Designing a minibinder against a ferritin/DPS domain-containing protein

The target was a ferritin/DPS domain-containing protein from Pseudomonadota.

Target sequence: MSQQSNIDSLTHVLGQTFGLYVQTHGYHWNVEGPQFRQLHMLFEEQYQNLWEALDEIAERIRCLGAYAPGSLSELVALAGETPAAAQSAEAMVDALIAANSDMADTLREAITTAQDAGDEVSAGMLTDRLEWHEKELWMMKSSRK

Starting binder sequence: SKAEEQAREMIEKAMREMAKLEKDFRALKKKKGGELSEEDRKATQEKMYEIVENYLQDYMAFLEENAGDPEALEAAKAYRKKAS

Structure prediction before any mutation:
């Protein structure tokens, strides 16, 4: 039971990371305006990190003897709402702040679930993910002052 | 090695598909005068979901085929760093 809850939790983290990757990559293609160079580069760095996280999380799920979601409909459902098209660079940053905040909340719960299952390897990986998201949030929130 | 070739093909396929999607997106945006409807943006996003999903399925298959081969895992990680 607690092992299956841990696997379900990691699967949710995977789906949410997948959705954030698509959102961030899409904003990288769409961003315009006076902050173009800074945001275009920032969004690229972010989606590259998220891409690597997909592999890392999927590998962890496999190590636990489980399968990652196997269909587009399953991954889309786990990713949650399709993000609204952001029309301005400011709207894109605000949307990513909200999405990364939600991701950080999910990661905090997932860390506890992994620890309760005795899965310290997953808890460590998820803690590293949480640290990255919190740093990105700090940077994005600071840029919006 | 065979594992390196598998990792490369898997990653290059996803990269080719993503590059094509970007090219199609920019062509569509130019055709529509720089403004895409919400429907057009959603369609592009769903294609990106498909590319990433197919990559994850390929990666999970790669892990299964190369279970117990730590060199295969390191090859995939090394190639991804080069491609990014």
């Amino acid at each position: 039971m607690s092992q299956q809850s841990n696997i379900d939790s990691l699967t949710h983290v995977l789906g949410q990371t997948f959705g954030l990757y698509v959102q961030t990559h899409g904003y990288h293609w769409n961003v315009e305006g006076p902050q173009f160079r800074q945001l275009h580069m920032l969004f690229e760095e972010q989606y590259q990190n998220l891409w690597e996280a997909l592999d890392e999380i999927a590998e962890r799920i496999r190590c636990l003897g489980a399968y990652a979601p196997g269909s587009l409909s399953e991954l889309v459902a786990l990713a949650g709402e399709t993000p609204a098209a952001a029309q301005s660079a400011e709207a894109m940053v605000d949307a990513l702040i909200a999405a990364n905040s939600d991701m950080a909340d999910t990661l905090r719960e997932a860390i506890t679930t992994a620890q309760d299952a005795g899965d310290e390897v997953s808890a460590g990986m998820l803690t590293d993910r949480l640290e990255w998201h919190e740093k990105e949030l700090w940077m994005m929130k600071s840029s919006r002052k | 090695s065979k594992a390196e070739e598998q990792a490369r093909e898997m990653i290059e396929k996803a990269m080719r598909e993503m590059a094509k999607l970007e090219k199609d997106f920019r062509a569509l945006k130019k055709k529509k005068g720089g403004e895409l409807s919400e429907e057009d943006r959603k369609a592009t996003q769903e294609k990106m979901y498909e590319i990433v999903e197919n990559y994850l399925q390929d990666y999970m298959a790669f892990l299964e085929e190369n279970a117990g081969d730590p060199e295969a895992l390191e090859a995939a990680k090394a190639y991804r760093k080069k491609a990014s």

All structures and binding outcomes here were predicted by computer, and none was measured.

The first mutant carried Leu73→Gln in the binder's third helix, and what it produced was essentially unaltered predicted binding. Leucine only grazed the target's Glu59, and glutamine did the same. A position so loosely engaged probably had little to gain from a polar side chain, and the starting design stayed in place.

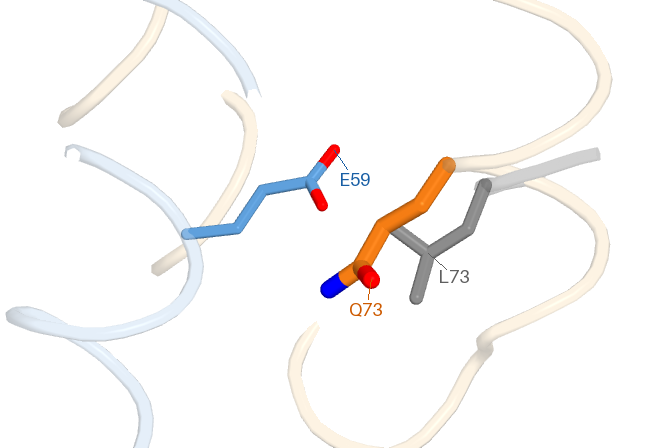
Leu73→Gln beside the target's Glu59, with the old side chain in gray, the new one in orange and target residues in blue. Only one of the repeated predictions is pictured each time, with dashes for its possible hydrogen bonds; a bond that most other predictions lack is treated as absent in the text.

For the Tyr49→Phe + Tyr55→Ile mutant, predicted affinity declined sharply. No reliable bound structure emerged. Both tyrosines sat on the binder's second helix, where Tyr49 had rested against the target's Phe18, Val22, Leu72 and Val76, and Tyr55 had lain against the target's Trp51 while hydrogen bonding to its Asp55. Isoleucine has neither the flat ring nor the hydroxyl for that job, which made it a plausible cause, but the two edits could not be separated.

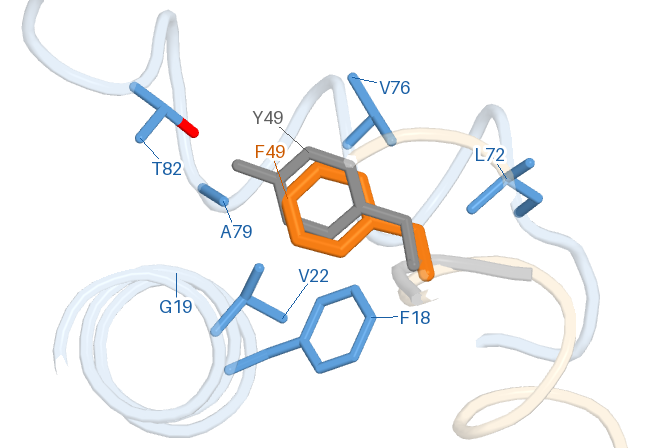
Tyr49→Phe, with target residues including Phe18, Val22, Leu72 and Val76.

The Met18→Asn + Leu56→Arg mutant was predicted to engage the target far less strongly than the starting design did. It too lacked a trustworthy placement. Met18, on the first helix, had touched the target's Tyr21, His25 and Trp29, and Leu56, on the second, had met the target's Leu54. Each edit put a polar or charged group where a greasy one had been, and either could have been responsible.

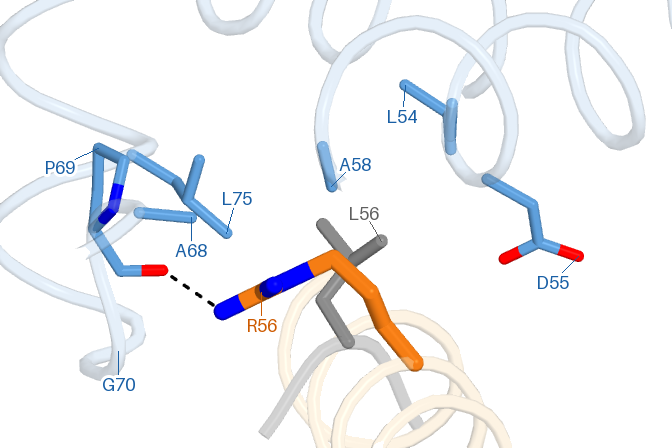
Leu56→Arg, with target residues including Leu54, Asp55 and Ala58.

Leu63→Val, on the second helix, produced about the same predicted binding. The shorter valine still reached the target's Glu59 and Arg62, which suggested that leucine's extra length mattered little here. The edit was not kept.

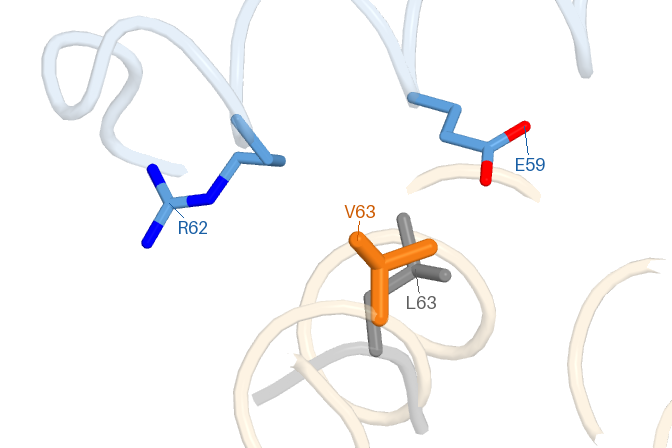
Leu63→Val next to the target's Glu59 and Arg62.

With Leu21→Asp + Tyr55→Phe, predicted affinity fell steeply. The complex could not be modelled with confidence. The binder's Leu21, on the first helix, had leaned on the target's Trp29, and a charged aspartate is a poor partner for a tryptophan face. Phenylalanine kept the ring at position 55 but lacked the hydroxyl to bond with the target's Asp55. Both mutants that removed this hydroxyl had now fared badly, though each carried another edit that might explain the loss.

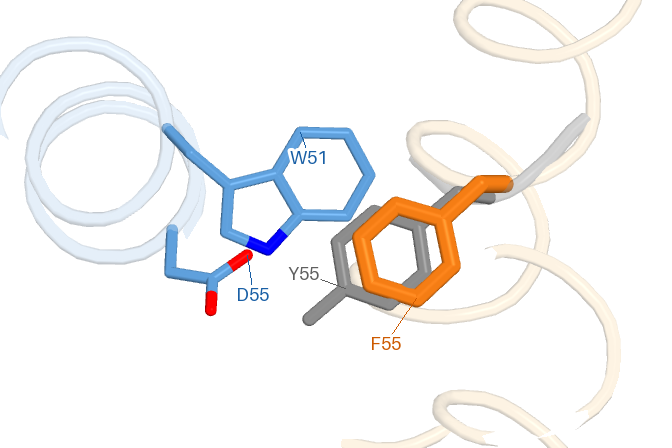
Tyr55→Phe near the target's Trp51 and Asp55, with the mutant laid onto the earlier design's pose.

The Glu22→Ile mutant bound far more weakly in the prediction than the starting design did. Its position on the target became uncertain. The binder's Glu22, on the first helix, had lain against the target's Trp29, so a hydrophobic replacement might have seemed harmless, and that contact alone did not explain the result. Perhaps the stiff, branched isoleucine fitted poorly where a flexible, polar side chain had been.

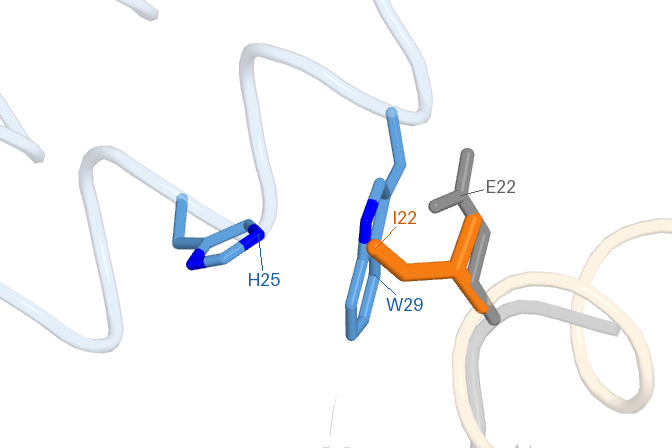
Glu22→Ile beside the target's His25 and Trp29.

What Tyr49→Gln produced was tighter predicted binding. Glutamine kept the contacts with the target's Phe18 and Val22 and gave up those with Leu72 and Val76. Meanwhile the binder's Leu56 gained the target's Leu72, and the binder's Glu53 drew away from the target's Ser71, Leu72 and Leu75. These shifts did not obviously explain the gain, although a slimmer side chain may have let the helix settle more comfortably. This mutant became the best design so far.

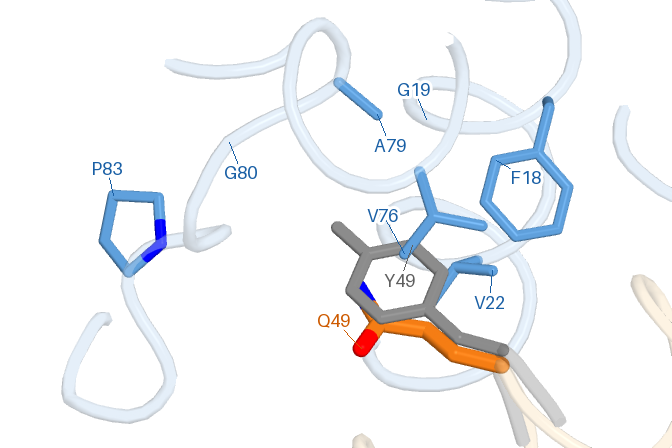
Tyr49→Gln, with target residues including Phe18, Val22 and Val76.

For Thr44→Val, on the second helix, predicted affinity held steady. Valine has nearly the shape of threonine and touched the target's Trp29 just as threonine had, so the hydroxyl seemed dispensable. Elsewhere, the binder's Glu64 gained a salt bridge to the target's Arg62, while its Arg41 lost a hydrogen bond to the target's Asn30. The edit was left behind.

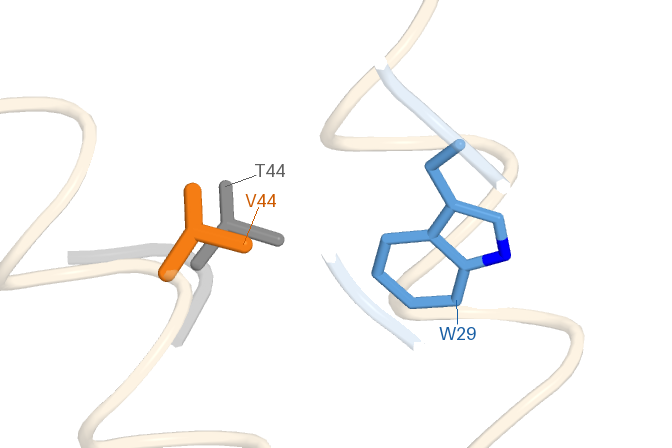
Thr44→Val against the target's Trp29.

The Glu38→Met mutant was expected to engage the target about as strongly as the best design so far. Near the start of the second helix, glutamate had only brushed the target's Ala84 and Ala85, and methionine made firmer contact with Ala84. A small loop residue at the rim probably offered too little surface to matter, and Glu38 stayed.

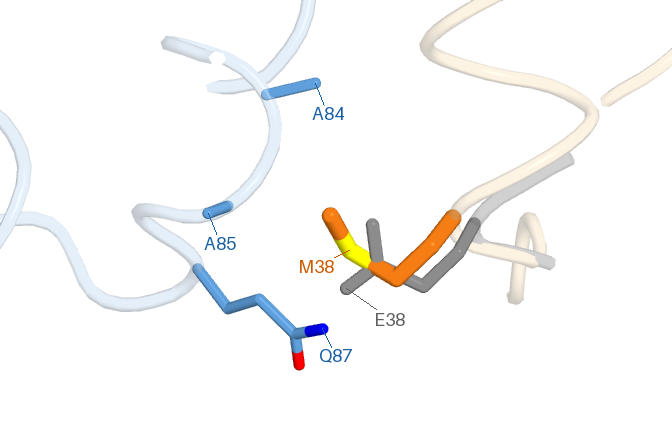
Glu38→Met near the target's Ala84, Ala85 and Gln87.

Glu53→Tyr, on the second helix, produced stronger predicted binding. In the best design so far, glutamate had touched only the target's Val76. Tyrosine lay along the target's Gly70, Ser71, Leu72 and Leu75 and hydrogen bonded to the backbone of Gly70 and Ser71. The binder's Gln57 also gained a backbone hydrogen bond to the target's Pro69, though its Leu56 let go of Leu72. Tyrosine probably suited this spot because it could both cover the leucines and bond to the exposed backbone of the loop. The edit was carried forward with Gln49.

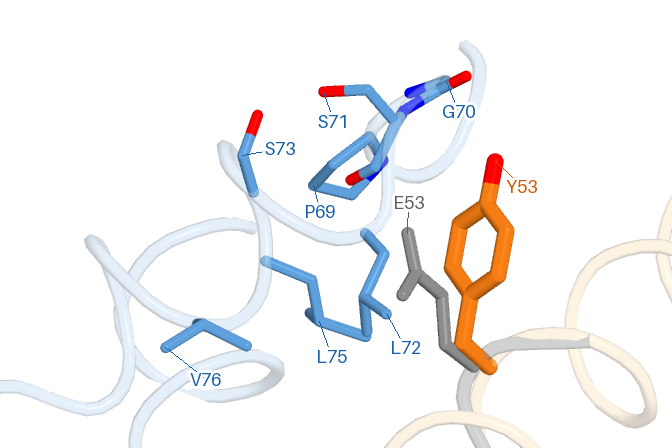
Glu53→Tyr, with target residues including Gly70, Ser71, Leu72 and Leu75.

For the Leu56→Lys mutant, predicted affinity dropped a long way. No dependable bound arrangement was found. The binder's Leu56 had met the target's Leu54, and a positive charge pushed into such a nonpolar spot would be costly to strip of water. That reading also fitted the earlier mutant containing Leu56→Arg, and this time there was no accompanying edit to share the blame.

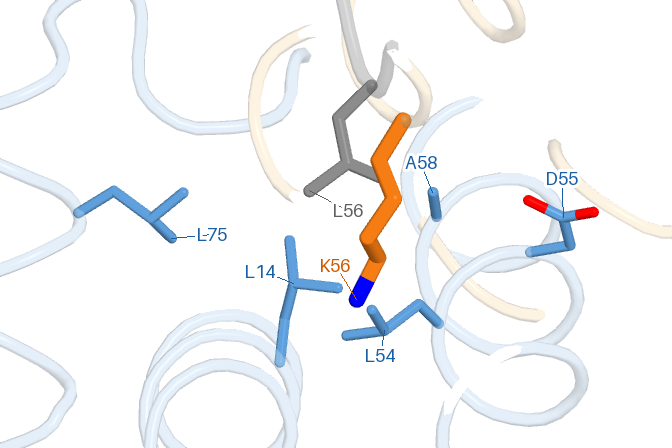
Leu56→Lys near the target's Leu14, Leu54 and Leu75, with the mutant laid onto the earlier design's pose.

The Phe25→His + Lys29→Arg mutant was predicted to hold the target about as well as the best design so far. On the first helix, Phe25 had touched the target's Trp29 and Asn30, while histidine kept the Trp29 contact and hydrogen bonded to Asn30. Arginine preserved lysine's salt bridge to the target's Glu32 and added hydrogen bonds to the backbone of Trp29 and Asn30. The new bonds may merely have replaced bonds to water, and neither edit was adopted.

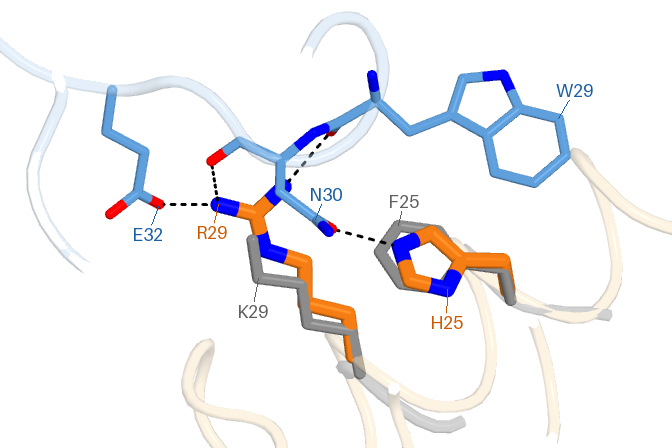
Phe25→His + Lys29→Arg beside the target's Trp29, Asn30 and Glu32.

What Ala14→Phe + Arg26→Phe produced was tighter predicted binding. Both sat on the first helix. Phe14 put a broad ring against the target's Trp51, where alanine had offered only a methyl group. Arg26 had bonded to the backbone of the target's Trp29 in the starting design but no longer made a steady contact, whereas Phe26 rested on that tryptophan.

The binder's Ile11 and Met15 also reached the target's Trp51 as its Val52 moved off, and the binder's Glu22 gained a hydrogen bond to Trp29. Fuller burial of the tryptophans was a likely reason for the gain, though neither edit could be credited alone. Both joined the best design so far.

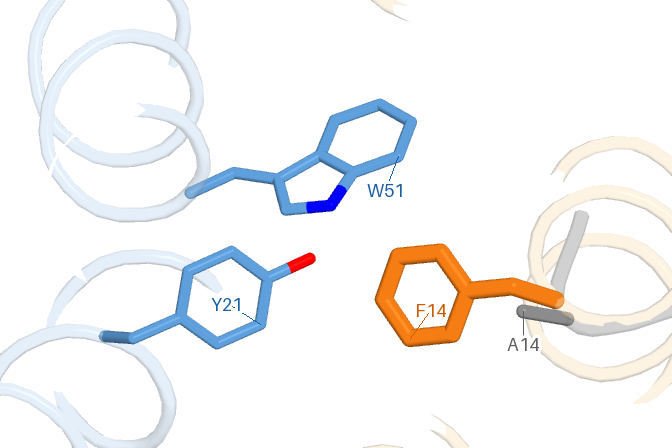
Ala14→Phe beside the target's Tyr21 and Trp51.

With Phe25→His + Glu64→Lys, predicted affinity stayed about level. Histidine again kept the contact with the target's Trp29 and hydrogen bonded to Asn30, which suggested that either ring could serve there. On the second helix, Glu64 by now only skimmed the target's Arg62 and Tyr67, and lysine just grazed Arg62. The pair was not kept.

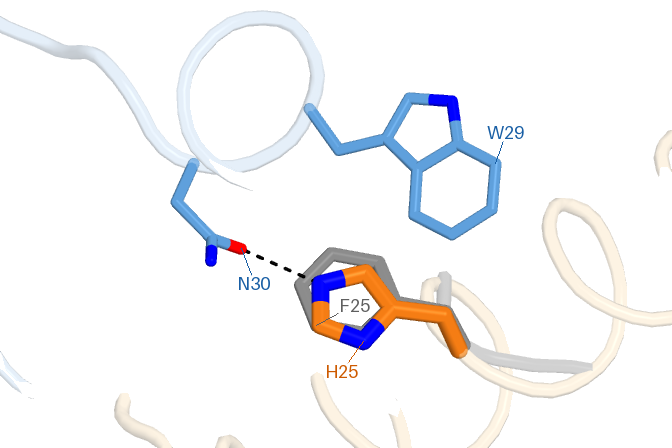
Phe25→His beside the target's Trp29 and Asn30.

The Met18→Trp mutant was predicted to engage the target less strongly than the best design so far. Tryptophan kept methionine's contacts with the target's His25 and Trp29, reached Tyr21 and hydrogen bonded to His25. However, the binder's Ile11 and Met15 lost their hold on the target's Trp51. The bulky ring may have propped the first helix away, spoiling more than it added. Together with the earlier mutant containing Met18→Asn, this hinted at a site suited to a flexible, nonpolar side chain, and methionine stayed.

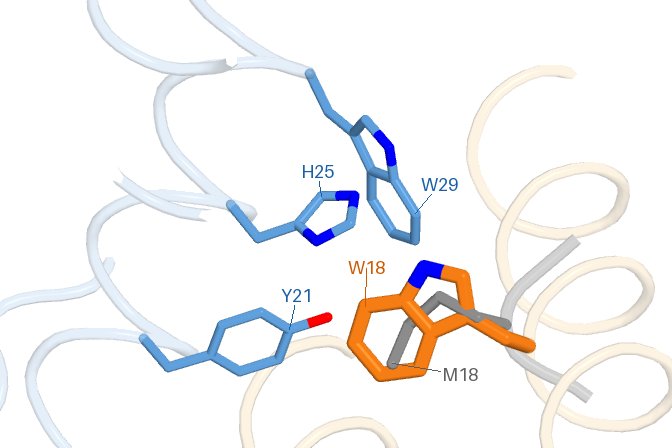
Met18→Trp among the target's Tyr21, His25 and Trp29.

Glu64→Lys on its own left predicted binding essentially unaltered. Like glutamate, lysine made only glancing contact with the target's Arg62 and Tyr67. Since even a charge reversal made no clear difference, the salt bridge to Arg62 seen in some earlier models was probably unimportant in this design. Glutamate was retained.

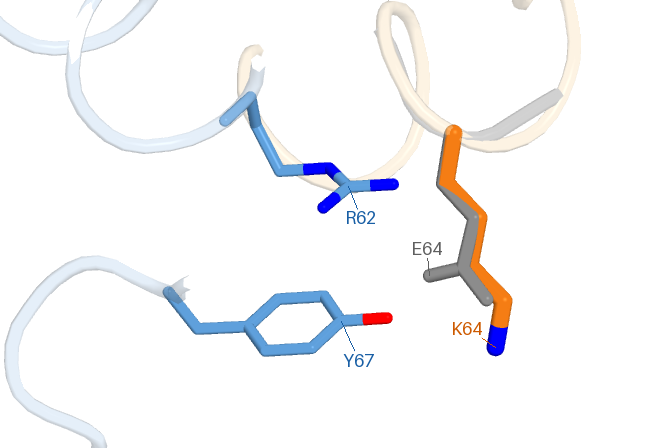
Glu64→Lys near the target's Arg62 and Tyr67.

For Glu50→Gln, on the second helix, predicted affinity held steady. Glutamate had scarcely reached the target's Leu72, and the neutral glutamine settled against it. That modest extra contact apparently counted for little, and the edit was not taken up.

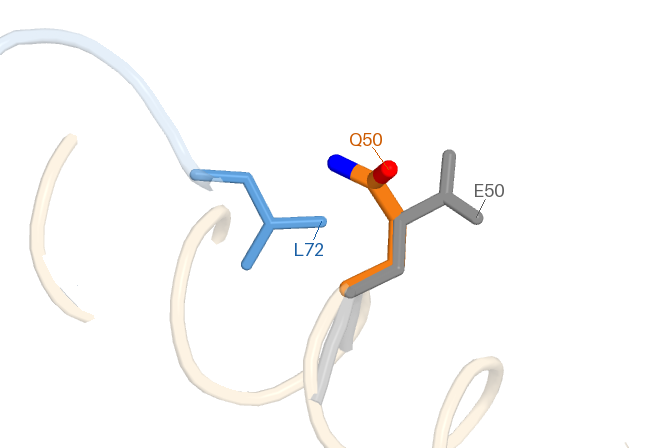
Glu50→Gln beside the target's Leu72.

The best design overall therefore carried Ala14→Phe + Arg26→Phe + Tyr49→Gln + Glu53→Tyr. It was predicted to bind far better than the starting design, with a confidently modelled interface.

Final binder sequence: SKAEEQAREMIEKFMREMAKLEKDFFALKKKKGGELSEEDRKATQEKMQEIVYNYLQDYMAFLEENAGDPEALEAAKAYRKKAS

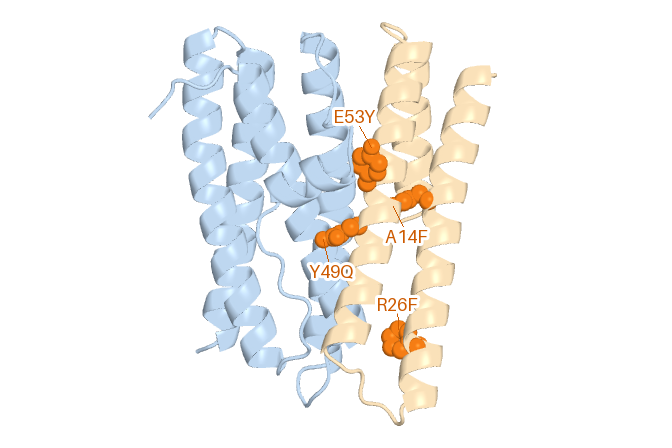
The whole final complex, with the target in pale blue, the binder in pale orange and the side chains that differ from the start as orange spheres.

The predictions favored a binder that covered the target's two tryptophans. Around Trp29, that meant nonpolar side chains at binder positions 18, 21 and 48, a ring at 25, and the glutamate at 22. Around Trp51, it meant Ile11, Met15 and Tyr55, whose hydroxyl also bonded to the target's Asp55 alongside a salt bridge from the binder's Arg80. Phenylalanines at 14 and 26, one for each tryptophan, were favored as a pair. Along the second helix, the predictions preferred glutamine over tyrosine at 49 against the target's Phe18 and Val22, tyrosine at 53 against its Gly70 to Leu75 stretch, and leucine at 56 against its Leu54.

The changes to avoid, by these predictions, were a positive charge at binder position 56, isoleucine at 22 and tryptophan at 18. Removing the Tyr55 hydroxyl or putting small polar groups at 18 or 21 also looked risky, although those edits were only tried in pairs. The substitutions tried at 25, 29, 38, 44, 50, 63, 64 and 73 made little predicted difference, even when they added contacts.